An aspartate flanked by two more aspartates makes a compact patch of negative charge on a loop of this target, a Cu-Zn superoxide dismutase from Hyphomicrobiales. Facing it is a helical minibinder of 94 residues. All structures and binding outcomes here are computed, not measured.

Target sequence: MRLLAIAACALMASPALAQDVSENSAFSGPITGKDGTIGEAHLTDTPNGVLVQVVINEGALKPGEHALHFHETGDCSDAPDFKKSGGHYNPTDAKHGIMTEGGMHAGDMPNFEVVDGQATNIDVFNTRVRFNEGDAPLMDDDGSALMIHAGADDYTSQPSGDAGSRVGCMVIDDERAQQ

Starting binder: GLSEEEEKKVKKEAKKRLKDQERHIKKAERDIKKYKLSQKAKDHLKEMKKYYKELKDLYKAGNYEEDIKEIESSIKNFKYHHKKLRESTYDYDP

At the start, the binder's first helix lies along the target's acidic loop, Asp140 to Asp142, while its third helix and tail reach target Lys83, Gly87 and Arg166. Each mutant is built on the working design, the best so far, and compared with it.

## Mutant 1: K16M+R17E+K27R

The K16M+R17E+K27R variant is predicted to lose much of its affinity. Originally, binder Lys16 touches target Asn132, binder Arg17 rests against target Asp141, and binder Lys27 forms a salt bridge with target Glu72. The mutant cannot be placed reliably, so its contacts are unknown. A glutamate beside the acidic loop is a plausible source of repulsion.

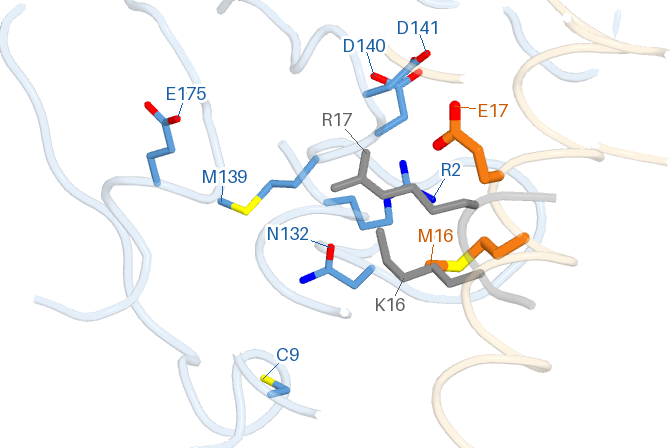
R17E and K16M near target Asn132, Asp140 and Asp141, with old side chains in gray, new ones in orange and target residues in blue. Only one of the repeated predictions is pictured each time, with dashes for its possible hydrogen bonds; some don't hold up in repeat predictions, and the text doesn't count them.

## Mutant 2: E13L+D20M+R23M

E13L+D20M+R23M is a predicted loss for binding. The binder shifts, and its new Leu13 finds target Leu17 and Val21. Binder Met20 stays against target Asp140 but lacks the hydrogen bond that aspartate made to the backbone of target Asp141. Binder position 23 moves from target Pro137 to Pro91. The lost polar contact may outweigh the added hydrophobic ones.

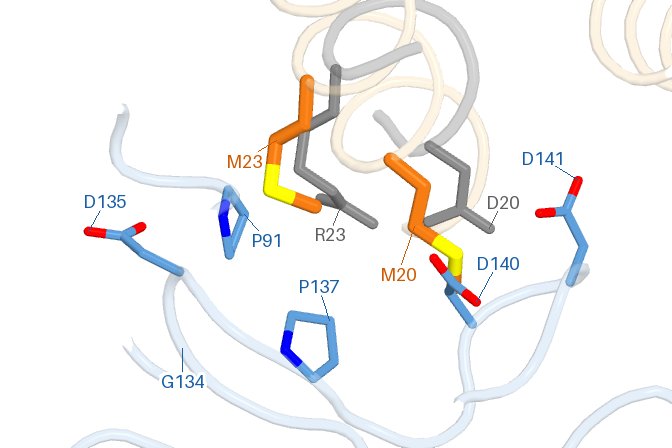
D20M and R23M with target Pro91, Pro137, Asp140 and Asp141.

## Mutant 3: R23A+K27R+R30E

In this binder, R23A+K27R+R30E sharply reduces computed binding, and no dependable complex emerges. Alanine removes most of the side chain that leaned on target Pro137, while R30E reverses the charge that paired with target Asp93. Either could hurt, as could K27R, although it preserves the positive charge near target Glu72.

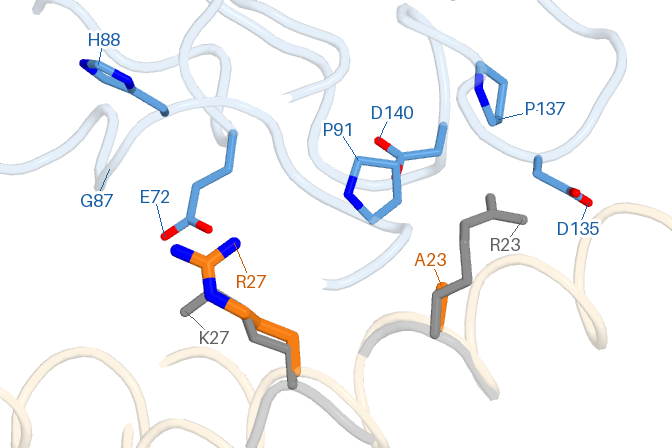
K27R and R23A laid onto the earlier design's pose, near target Glu72 and Pro137.

## Mutant 4: D20N+Y90Q

Next comes D20N+Y90Q, and predicted binding is diminished by it. Asparagine removes a negative charge beside the acidic loop, which sounds helpful, but the binder shifts and the hydrogen bond to the backbone of target Asp141 disappears. Binder Gln90 also touches only target Lys83, where tyrosine covered Lys84 too. Either loss could be responsible.

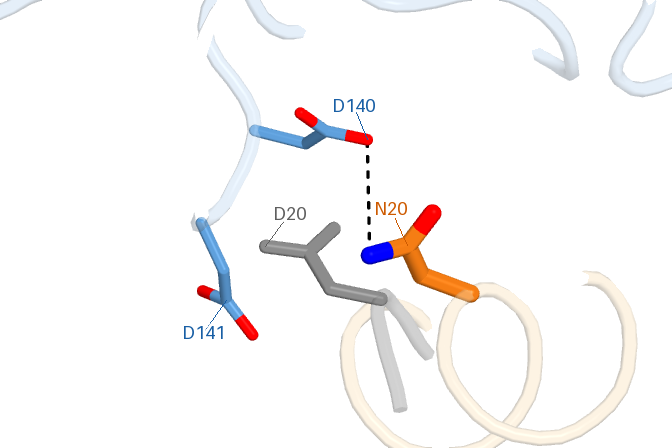
D20N beside target Asp140 and Asp141.

## Mutant 5: D20R+H82T+K83N

D20R+H82T+K83N, in and around the binding region, is expected to disfavor binding. Binder His82 only grazed target Asp142, and binder Lys83 had no lasting partner, so suspicion falls on replacing binder Asp20. Arginine looks a natural match for an acidic loop, but the mutant's placement is too uncertain to show what it does.

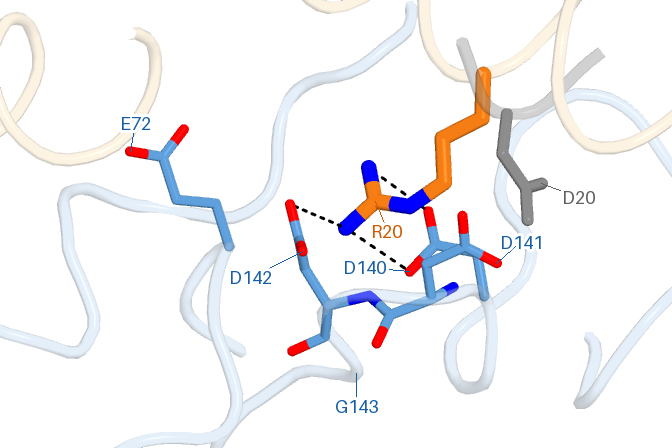
D20R with target Glu72, Asp140, Asp141 and Asp142.

## Mutant 6: E6W+R30A+Y90K

The E6W+R30A+Y90K variant loses predicted affinity and has no trustworthy pose. Binder Glu6 had no regular contact to give up. R30A, however, removes the salt bridge to target Asp93, and Y90K puts a positive charge where a ring lay against target Lys83 and Lys84. Both are plausible costs.

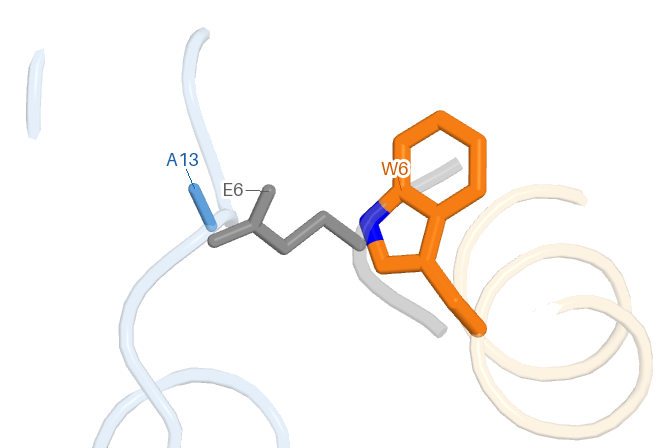
E6W laid onto the earlier design's pose, near target Ala13.

## Mutant 7: E13L+H24F

E13L+H24F is a gain for modelled binding. Binder His24 made a hydrogen bond to target Asp141, whereas phenylalanine lies across Asp140, Asp141 and Asp142. Even a charged loop offers carbon and backbone surface for a ring to cover.

As the pose shifts, binder Leu13 meets target Leu17, and the start of the first helix settles against target Pro15 and Ala18. Broader packing probably helps, though neither swap is tested alone. Both enter the working design.

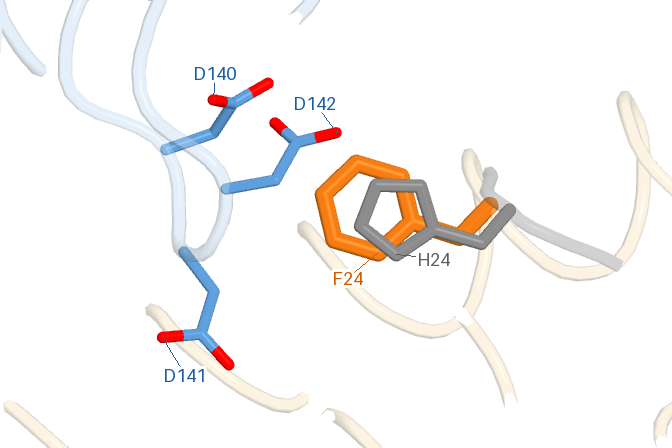
H24F against target Asp140, Asp141 and Asp142.

## Mutant 8: D31K+E72D+R86K

In this binder, D31K+E72D+R86K boosts predicted binding. Binder position 31, previously unengaged, now forms a salt bridge with target Glu72. Binder Lys86 hydrogen-bonds to target Thr73 and pairs with target Asp142, both of which arginine only brushed. Binder Asp72 keeps its predecessor's contact with target Leu17. Better charge pairing is the likely benefit, and all three swaps carry forward.

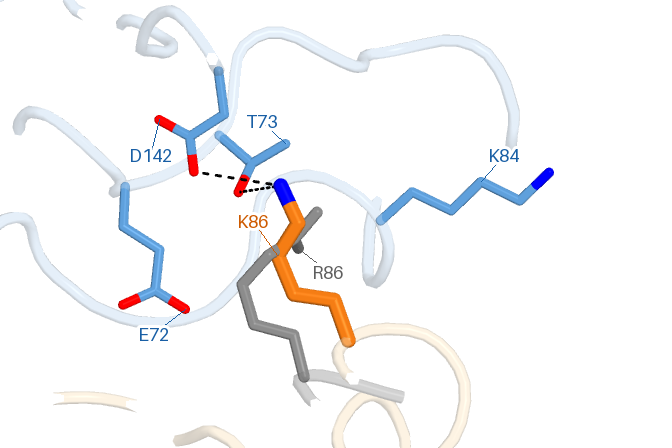
R86K with target Glu72, Thr73, Lys84 and Asp142.

## Mutant 9: E6F+D91W

Here the swaps are E6F+D91W, and computed binding is greatly diminished. Binder Trp91 finds no stable partner to replace aspartate's salt bridge with target Lys83. Binder position 6 moves from target Ala18 to Leu11, and in the shifted pose binder Lys27 loses a salt bridge to target Asp142. The added aromatic bulk appears to be poor compensation for these charge pairs.

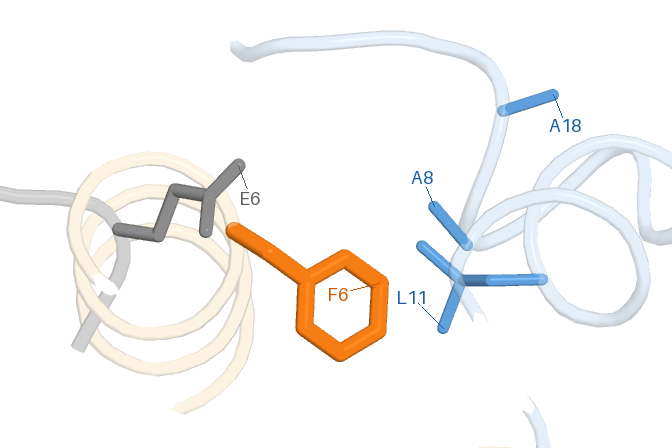
E6F with target Ala8, Leu11 and Ala18.

## Mutant 10: L13A+R17K

L13A+R17K within the binding region is predicted to disfavor binding. Binder Ala13 still touches target Leu17, and binder Lys17 retains arginine's salt bridge with target Asp141, so the direct contacts explain little. Alanine may simply bury less surface. Elsewhere, binder Asp72 leaves target Leu17, and binder Asp20 approaches the like-charged target Asp140.

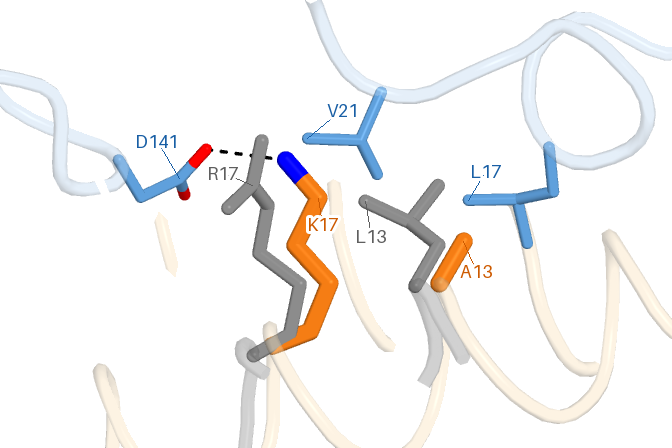
R17K and L13A with target Leu17, Val21 and Asp141.

## Mutant 11: A14S+F78H+D93G

The A14S+F78H+D93G variant suffers a large loss of predicted affinity. Binder Asp93 sat against target Gly86 and Gly87; glycine holds no such contact, and the binder adopts a different pose. Binder positions 14 and 78 do not consistently meet the target before or after, though making them more polar might disturb packing between the helices.

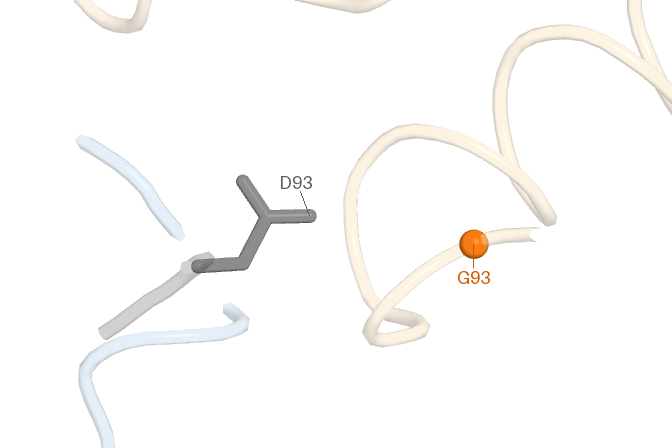
D93G, with the old binder laid onto the new pose and no target residue close enough to draw.

## Mutant 12: D20R+K69I+E70M

D20R+K69I+E70M is a heavy loss for computed binding. Binder Arg20 does find a salt bridge, with the target's own Asp20, but gives up the backbone of target Asp141. The pose shifts, separating binder Leu13 from target Leu17. Binder position 69 loses target Ile6, and position 70 remains unengaged. The new charge pair seems not to repay the rearrangement.

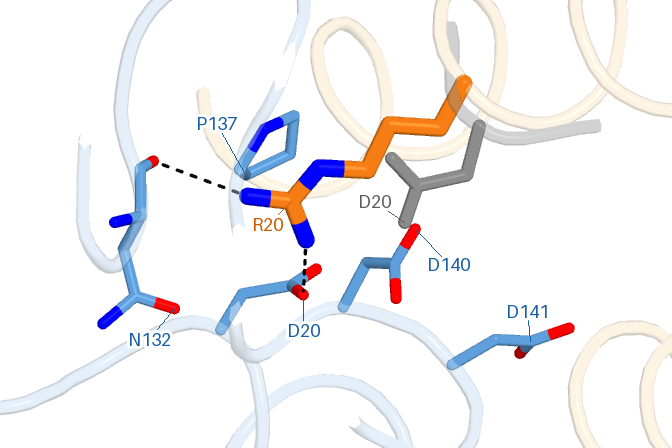
D20R with target Asp20, Asn132, Pro137, Asp140 and Asp141.

## Mutant 13: K16L+Q21Y+I68L

In this binder, K16L+Q21Y+I68L is predicted to boost binding. Binder Gln21 had no steady partner, but tyrosine reaches target Asp141, resting against it and forming a hydrogen bond. Binder Leu16 drops lysine's links to target Asn132 and Met139 while keeping target Val21, a good hydrophobic match. Binder Leu68 touches target Leu17, as isoleucine did.

The shifted pose also pairs binder Asp20 with target Arg176, perhaps offsetting its renewed closeness to the loop's negative charges. The credit cannot be divided, and all three swaps join the working design.

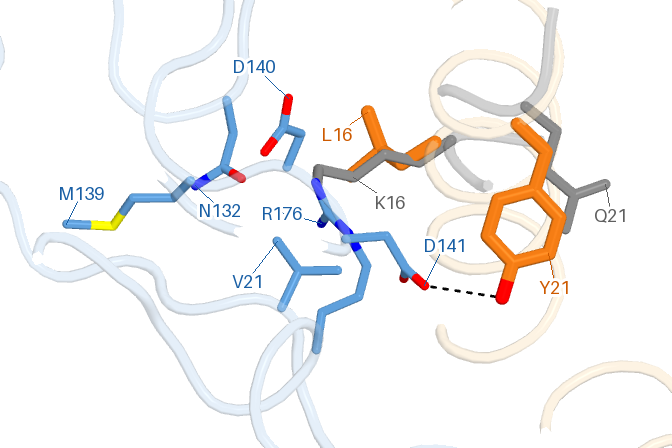
K16L and Q21Y with target Val21, Asn132, Asp141 and Arg176.

## Mutant 14: E54K+I75M

Now consider E54K+I75M, which strongly diminishes modelled binding. Binder Met75 lies against target Ala16, which isoleucine only skimmed, and position 54 in the binder's second helix stays out of the interface. Binder Leu13 loses target Val21 and binder Pro94 loses target Ser160, but these small changes do not explain so large a drop.

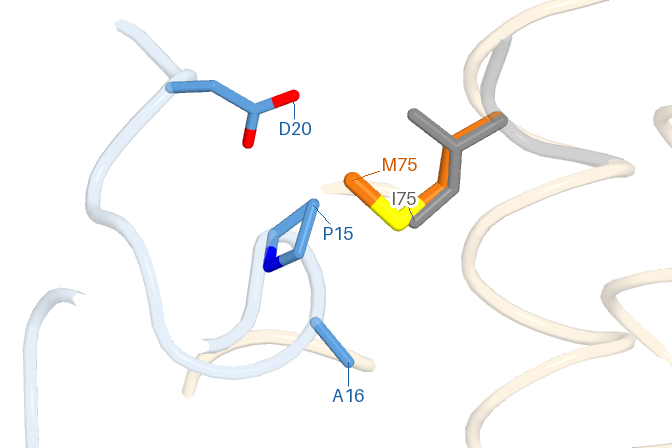
I75M near target Pro15, Ala16 and Asp20, with the old binder laid onto the new pose.

## Mutant 15: F24R+D72F+P94H

F24R+D72F+P94H within the binding region is expected to disfavor binding severely. The swaps replace the ring covering the acidic loop, the aspartate beside target Pro15, and the terminal proline that nestles against target Pro159 and Ser160 while its backbone bonds to target Arg166. With no reliable structure for the mutant, the damage cannot be traced to one site.

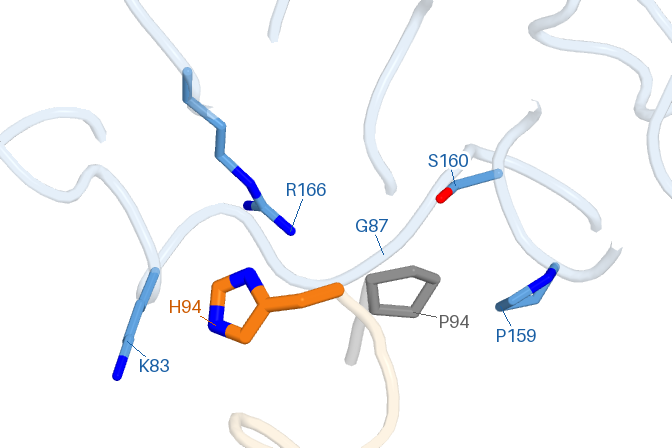
P94H with target Pro159, Ser160 and Arg166.

## Mutant 16: L16K+T89A

The L16K+T89A variant is computed to lose affinity. Restoring binder Lys16 recovers contacts with target Asn132 and Met139, but binder Asp20 and Lys79 lose their bonds to target Arg176. Since binder position 89 has no lasting contact in either form, this suggests leucine suits position 16 better, perhaps because lysine repels the target's arginine.

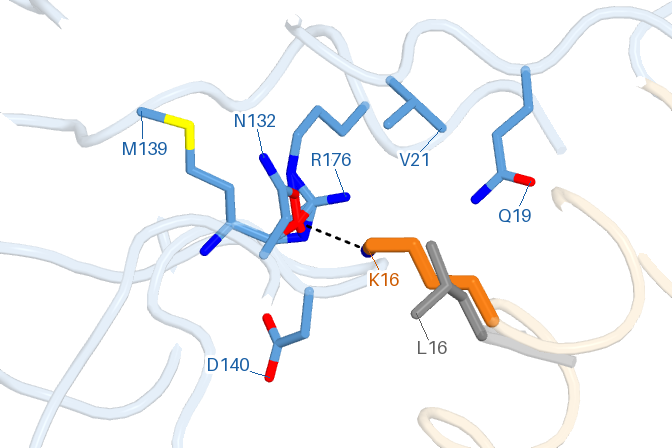
L16K with target Val21, Asn132, Met139 and Arg176.

## Mutant 17: L13M+D20H

L13M+D20H is a large predicted loss for binding. Binder His20 touches target Val21 in place of Asp140, Asp141 and Arg176, and binder Met13 keeps target Val21 but also loses Arg176. As the pose shifts, binder Arg17 and Lys79 lose their salt bridges to target Asp141. The network around the acidic loop appears to unravel.

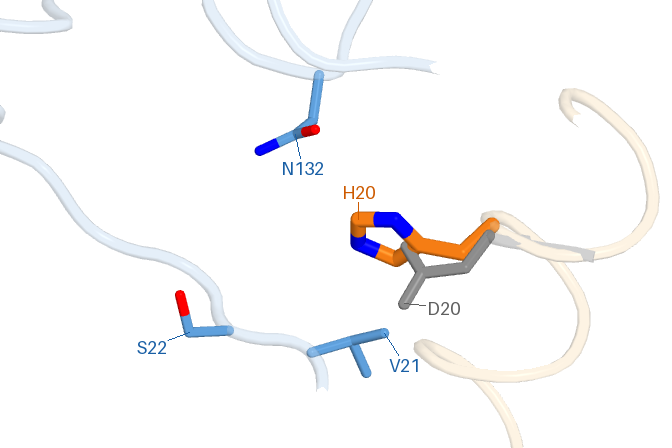
D20H near target Val21, Ser22 and Asn132, with the old binder laid onto the new pose.

## The resulting design

The best design is mutant 13, which carries E13L+K16L+Q21Y+H24F+D31K+I68L+E72D+R86K relative to the start. It is predicted to bind far better than the starting binder, and its interface is modelled with confidence.

Final binder: GLSEEEEKKVKKLAKLRLKDYERFIKKAERKIKKYKLSQKAKDHLKEMKKYYKELKDLYKAGNYEEDLKEIDSSIKNFKYHHKKLKESTYDYDP

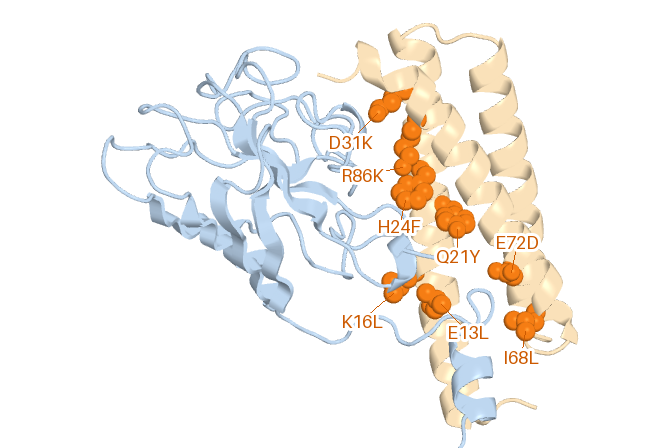
The whole final complex, with the target in pale blue, the binder in pale orange and side chains that differ from the start as orange spheres.

## What this target wants

The predictions favor covering the target's Asp140 to Asp142 loop with aromatic side chains, binder Phe24 and Tyr21, and surrounding it with positive ones, binder Arg17, Lys79 and Lys86. Charge pairing continues from binder Lys27 and Lys31 to target Glu72, and from binder Arg30 to target Asp93. The target's hydrophobic Leu17 and Val21 suit aliphatic partners, here binder Val10, Leu13, Leu16 and Leu68. At the far end, the favored design keeps binder Tyr90 and Asp91 against target Lys83, binder Asp93 against target Gly86 and Gly87, and binder Pro94 against target Pro159.

The predictions disfavor trading established salt bridges for bulk, stripping the tail's contacts, and choosing residues by charge alone. Binder Asp20 looks misplaced beside an acidic loop, yet every mutant replacing it, with methionine, asparagine, arginine or histidine, fares worse. Swaps always come in groups here, so each preference is an inference, but the favored choice at that position remains a short acidic side chain that can bond to the backbone of target Asp141 and pair with target Arg176.